Side-chain replacements in a minibinder against ribosomal protein uS15

The surface that this 91-residue minibinder covered on small ribosomal subunit protein uS15 was mostly helical, extended onto the C-terminal tail, and mixed many arginines with hydrophobic side chains. All structures and binding effects here were predicted, not measured.

Target sequence: MAISQERKNEIIKEYARHEGDTGSPEVQIAVLTEDINQLNEHARTHKKDHHSYRGLMKKIGHRRNLLAYLRKTDIQRYRELIQRLGLRR

Starting binder sequence: SFLMLAKEFKEELQKLKDEFEEAAKGVNGENAQLMKKLFKNLAEDIEEDIEKLISAAKKGKSELTLEIIADFIKVDLKLAKEIVQIMQKMQ

This is the structural model for those sequences.
């Protein structure tokens, strides 16, 4: 099941760095993380849905690229974000 | 110690490599090739960062420096786990 617009808006508000922020690395990574989690659950019950797997792989790659960008440009923001998202586990 | 942590990271990576290889048996096509490439690149990055952690620990770098390198490894190991789980589901 794909992430709902309502849930996406909640995540955007939670991870926005300033009022109106819908596109910072933190927001994008947070949305991707939730989206990946929900797509992983969908893939568990629909193993033959090859389009779903391709989308999931693209989102994982995209999140990894954004994480690498944040890691390179702002280590403090990176460390805070990965802690908030539980990605250090 | 951070050298012990580096050893634990190596063991976890090897476990994930073994699990990925097993999951990849009999899975073919474009999706399988994308997953294999993504996992290979990630594993190489993890190996590189583990060597950086070992080198930094032996040089007596600060605890903060070692924690930062360890954080990079932990995040990438989690991504590697996600990739293994997806490959297992593709069977």
């Amino acid at each position: 099941m794909a992430i709902s617009q309502e849930r996406k808006n909640e995540i955007i508000k939670e991870y926005a760095r300033h009022e109106g922020d819908t596109g910072s690395p933190e927001v994008q990574i947070a949305v991707l993380t939730e989206d990946i989690n929900q797509l992983n659950e969908h893939a568990r019950t629909h193993k033959k849905d090859h389009h779903s797997y391709r989308g999931l792989m693209k989102k994982i790659g995209h999140r990894r690229n954004l994480l690498a960008y944040l890691r390179k440009t702002d280590i403090q923001r990176y460390r805070e974000l990965i802690q908030r998202l539980g990605l250090r586990r | 110690s951070f050298l012990m942590l580096a050893k634990e990271f190596k063991e976890e990576l090897q476990k994930l490599k073994d699990e990925f290889e097993e999951a990849a048996k009999g899975v073919n096509g474009e999706n399988a090739q994308l997953m294999k490439k993504l996992f290979k690149n990630l594993a190489e990055d993890i190996e590189e960062d583990i060597e950086k952690l070992i080198s930094a620990a032996k040089k007596g770098k600060s605890e903060l420096t070692l924690e930062i390198i360890a954080d990079f490894i932990k995040v990438d190991l989690k991504l590697a786990k996600e990739i293994v789980q997806i490959m297992q589901k593709m069977q």

Each candidate was built on and compared with the parent, meaning the best design so far. Replacements were always in the binder.

The first candidate carried D49T, at a helix 2 position with no lasting target contact. It was predicted to be harmless and left the parent in place. Threonine made no steady contact either, which probably explained the indifference.

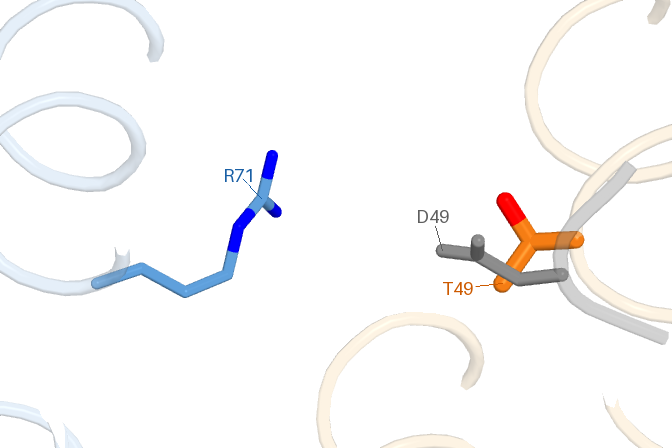
D49T near target R71, with the old side chain gray, the new one orange and target residues blue. The close-ups each come from a single predicted structure, whose polar contacts are dashed; the description keeps to bonds found in a majority of the models.

I68R+I86V changed two helix 3 isoleucines: I68 lay against target I75 and R79, and I86 against target Y53 and L56. Computed binding went down. V86 touched target L56 and M57, while R68 put a positive charge beside target R79, which lost its salt bridge to binder E67. Repulsion was a plausible cause, though not isolated.

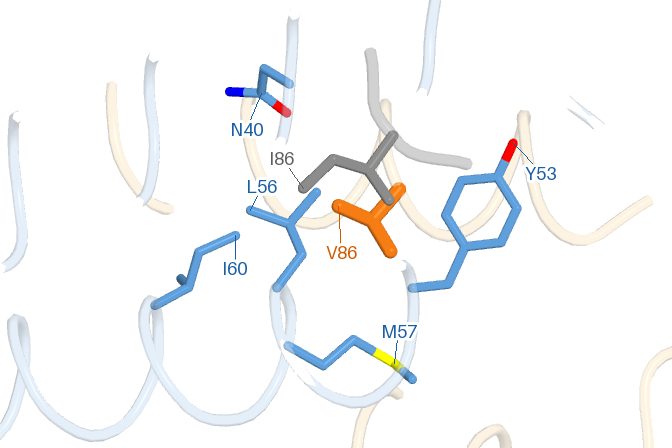
I86V among target Y53, L56, M57 and I60.

In E30Y+F72W, the glutamate had paired with target R54, and the phenylalanine had rested on target R71, I75 and Y78. This candidate scored below the parent. Y30 touched R54 without a salt bridge, and W72 reached only R71, so either loss could have mattered.

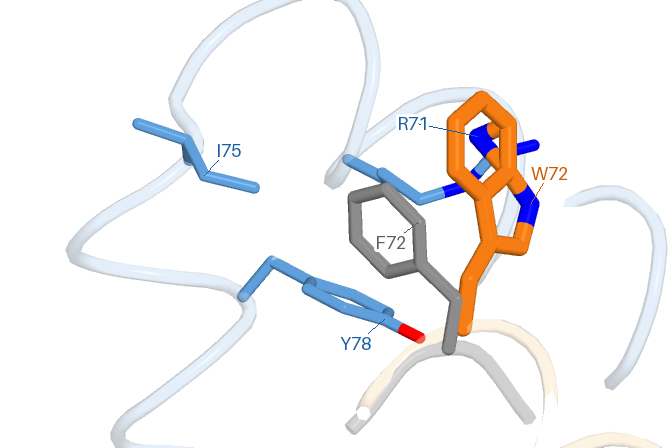
F72W beside target R71, I75 and Y78.

L79R replaced a helix 3 leucine that leaned on target R64. The modelled interaction got far weaker, and the binder could not be placed reliably. A long cationic side chain was probably hard to accommodate against that arginine.

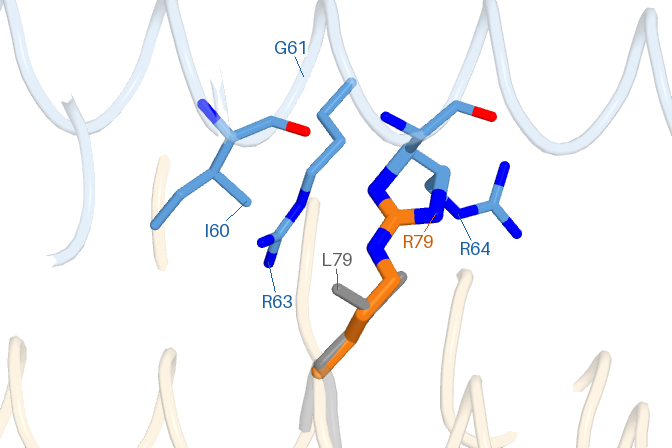
L79R near target I60, R63 and R64.

K78L altered a helix 3 lysine lying against L87 in the target's tail. Computed binding hardly moved, and the parent stayed. Leucine kept the contact, suggesting that it depended on hydrocarbon more than charge.

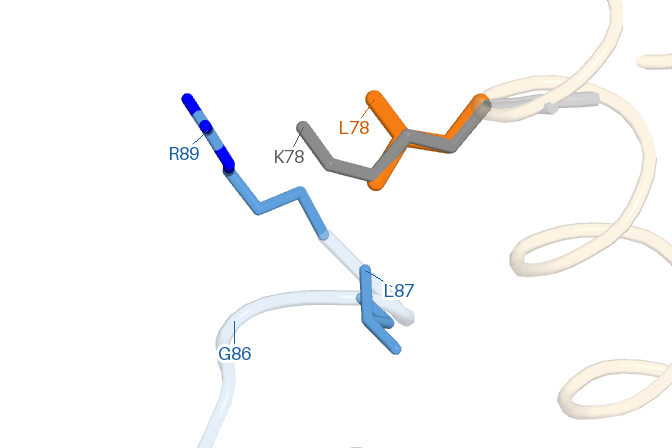
K78L beside target G86, L87 and R89.

L42K changed a helix 2 leucine that only grazed target R64. It was expected to hurt badly, and no trustworthy pose emerged. So light a contact did not explain the size of the effect, but lysine may have repelled R64 or disturbed the binder's own packing.

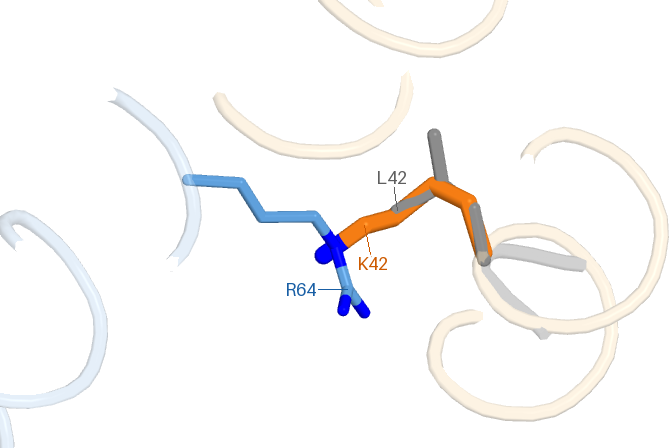
L42K near target R64, with the variant laid onto the parent's pose.

D71Y+K89R involved two helix 3 sites. D71 had formed salt bridges with target R79 and R88 and touched I82, while K89 had contacted target N40, A43, R44 and Y53. The pair was predicted to be harmful. Y71 lay against both arginines without balancing their charge, and R89 sat close to target R44, so both sites plausibly became less favorable electrostatically.

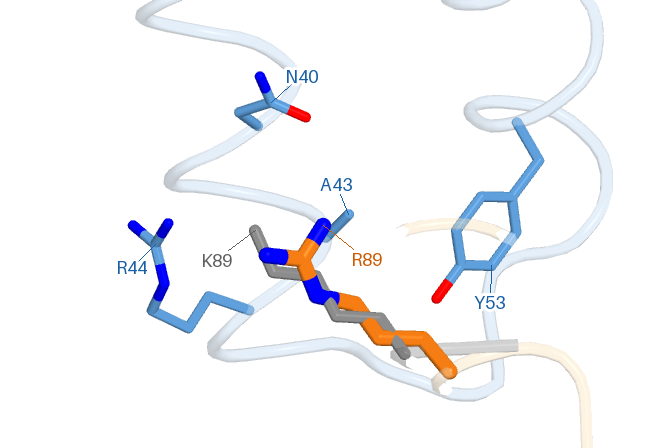
K89R among target N40, A43, R44 and Y53.

K74N+I86V replaced the lysine resting on target R88 and the isoleucine on target Y53 and L56. It scored level with the parent and was not kept. N74 touched target R89, and V86 again met target L56 and M57. Valine's apparent tolerance pointed toward I68R as the earlier liability.

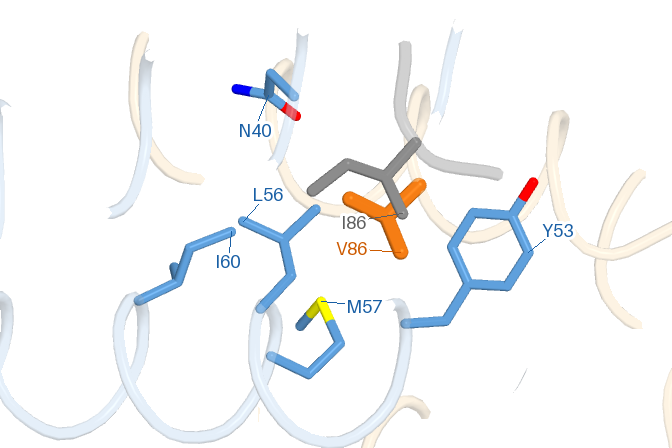
I86V near target Y53, L56, M57 and I60.

D45N+F72L changed the helix 2 aspartate paired with target R64, along with the ring on target R71, I75 and Y78. The modelled interaction got weaker. N45 merely brushed R64, L72 lost I75, and binder K89 lost its hydrogen bond to the target N40 backbone. Removing the salt bridge may have been costly, but the two effects could not be separated.

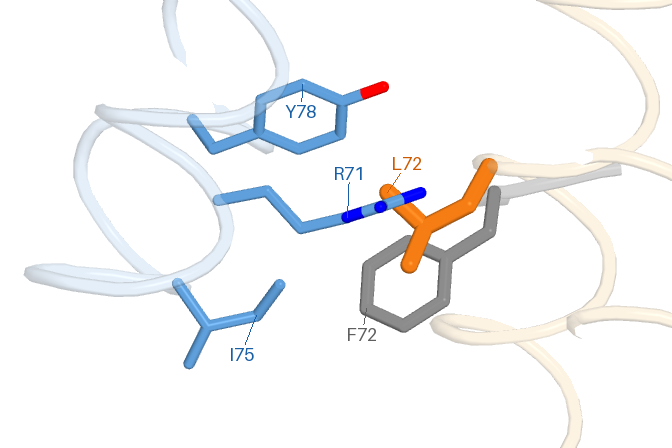
F72L beside target R71, I75 and Y78.

F72K, on its own, replaced that same ring on target R71, I75 and Y78. Computed binding went up, and this became the parent. Lysine retained only R71, a neighbor of like charge, so its own contacts did not explain the gain. Elsewhere, binder N41 acquired a hydrogen bond to target R64, perhaps reflecting a small shift in fit.

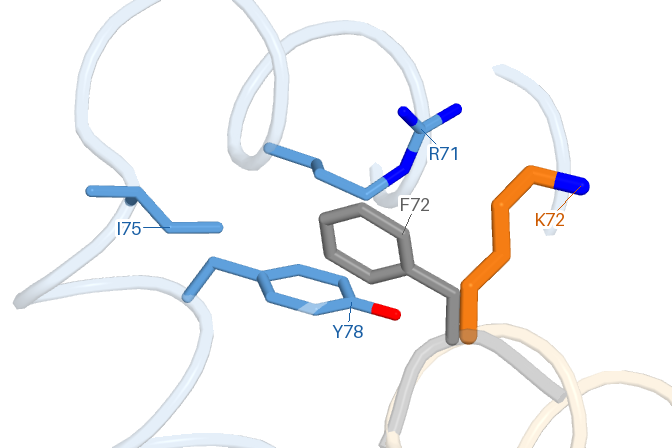
F72K beside target R71, I75 and Y78.

N41Y+D71S changed that new partner of target R64 and the aspartate bridging target R79 and R88. The candidate scored far below the parent and had no dependable pose. Lost polar contacts, tyrosine's bulk, or both could have been responsible.

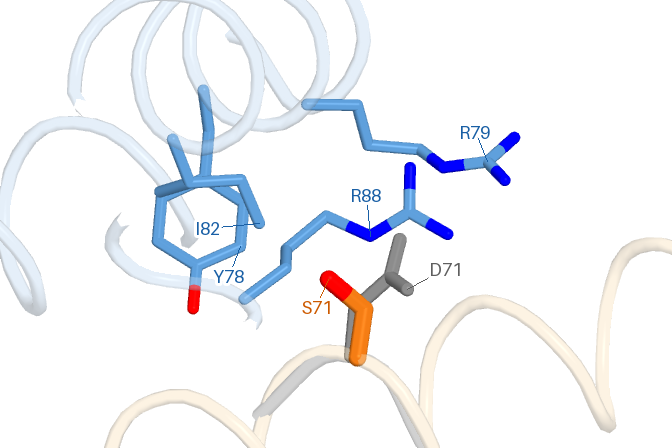
D71S near target Y78, R79, I82 and R88, with the variant laid onto the parent's pose.

In F9S+M35I, F9 in helix 1 had no steady target partner, while M35 in helix 2 touched target M57. The combination was predicted to be neutral and was not carried forward. S9 likewise found no partner and I35 kept M57, consistent with an essentially unchanged interface.

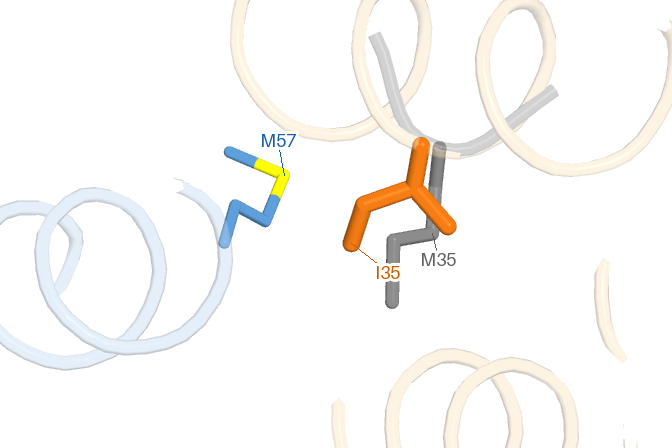
M35I beside target M57.

M35L+K89N replaced the same methionine on target M57, plus the lysine that now hydrogen-bonded to target N40, touched A43 and R44, and bonded through its backbone to Y53. The pair was expected to help and became the parent. L35 kept M57. N89 gave up N40, retained the other contacts and also nestled against Y53. Removing positive charge near R44 may have helped, as may leucine's shape, but neither replacement was tested alone.

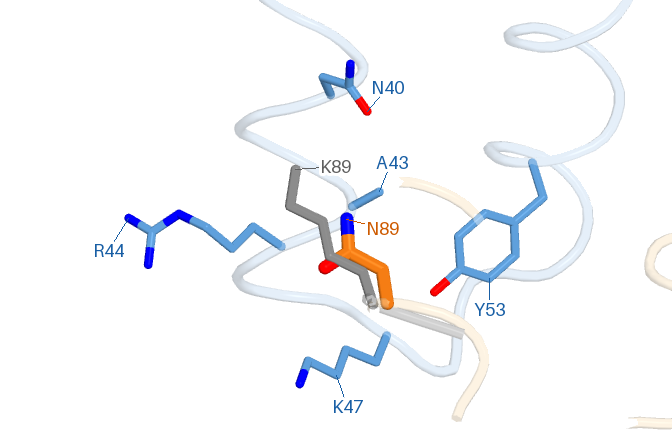
K89N among target N40, A43, R44, K47 and Y53.

E30R+D71A changed two acids, the first paired with target R54 and the second with target R79 and R88. Computed binding went down. R30 faced R54 with a like charge, and A71 only skimmed target Y78 and I82. Poorer charge complementarity at either or both sites was the likely reason.

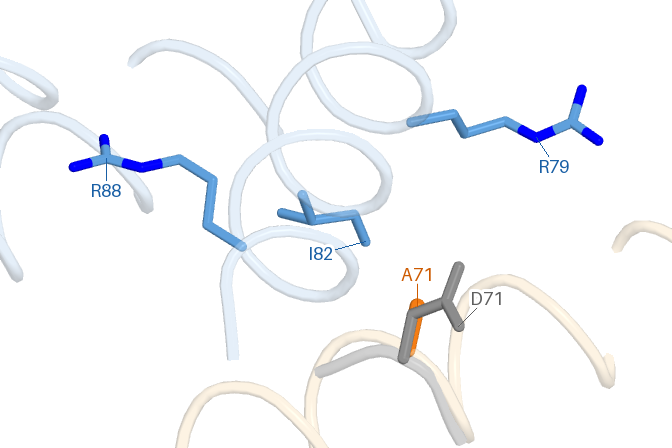
D71A near target R79, I82 and R88.

L79T+I83Y altered positions one turn apart in helix 3. L79 by then lay against target I60 and R64, whereas I83 had no lasting target contact. The modelled interaction got stronger, and both replacements were carried forward. Y83 settled on I60, while T79 only brushed target I60 and R63. Binder L38 reached target M57, and binder D76 gained a salt bridge to R64, although binder K72 also came near that arginine. The smaller threonine may have made room for the ring and the new salt bridge, but the credit belonged to the pair.

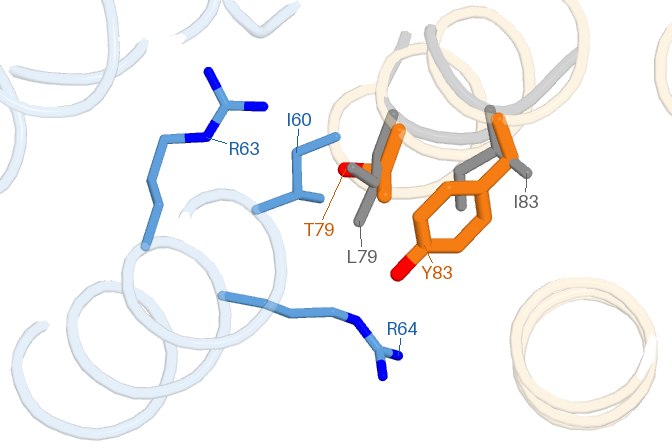
L79T+I83Y beside target I60, R63 and R64.

D76S+K81L replaced that aspartate on target R64 and a lysine hydrogen-bonded to the target R89 backbone. It scored about the same as the parent, which stayed. S76 hydrogen-bonded to R64, and L81 rested on R89, which also gained contacts with binder E12, K74 and L77. These may have offset losing the salt bridge and the contact between binder V75 and target L87.

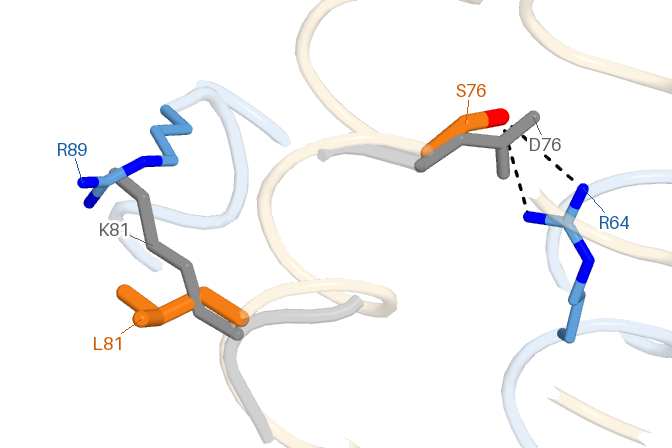
D76S+K81L near target R64 and R89.

In E67D+N89V, the glutamate had paired with target R79, and the asparagine had contacted target R44 and Y53. Computed binding was essentially unchanged, so neither was kept. The shorter D67 scarcely reached R79, while V89 touched target A43, R44, K47 and Y53 without the backbone hydrogen bond. Broader packing may have compensated, or the lost bonds may have mattered little.

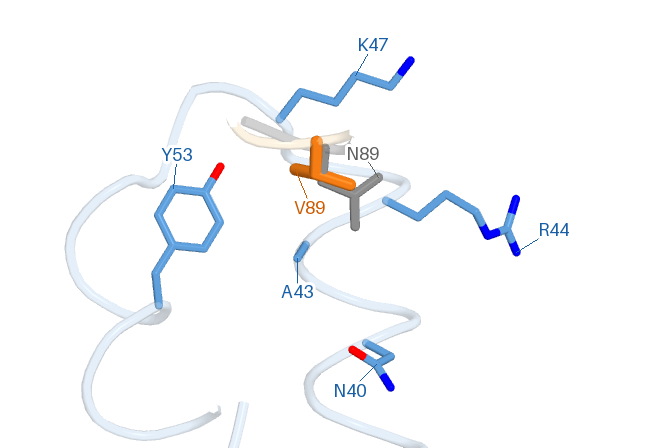
N89V among target A43, R44, K47 and Y53.

The best design overall was M35L+F72K+L79T+I83Y+K89N. It scored far above the start, and its interface was predicted with confidence.

Final binder sequence: SFLMLAKEFKEELQKLKDEFEEAAKGVNGENAQLLKKLFKNLAEDIEEDIEKLISAAKKGKSELTLEIIADKIKVDLKTAKEYVQIMQNMQ

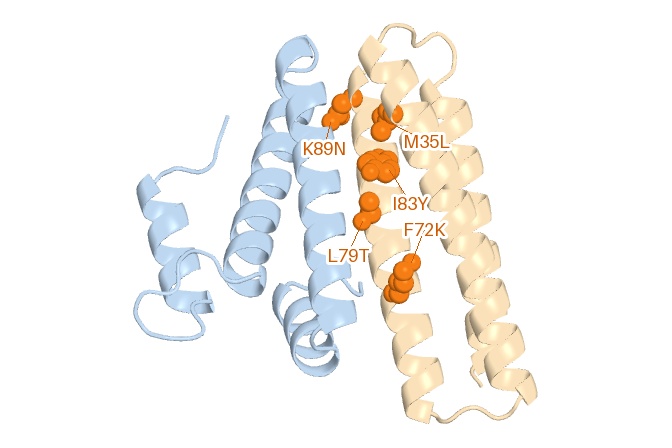
The whole final complex, with the target pale blue, the binder pale orange and side chains that differ from the start as orange spheres.

Overall, the predictions favored acids on binder helices 2 and 3 facing the target's arginines: D45 and D76 at R64, E67 at R79, D71 between R79 and R88, and E82 at R63. Every candidate that replaced D71 or D45 did worse, though always alongside another replacement, whereas E67 and D76 appeared more negotiable.

Among these charges, the favored design had hydrophobic binder side chains: L34, L35 and L38 on target M57, L42 on R64, I68 on I75, V75 on I82 and L87, and I86 and M90 around Y53. The predictions also preferred a small residue at 79 together with an aromatic at 83, a compact neutral residue at 89 alongside L35, and lysine over phenylalanine at 72. They argued most clearly against positive charge at binder positions 42 and 79, and less directly against arginine at 30, 68 and 89. Given the result at 72, that caution applied site by site, even on so basic a target.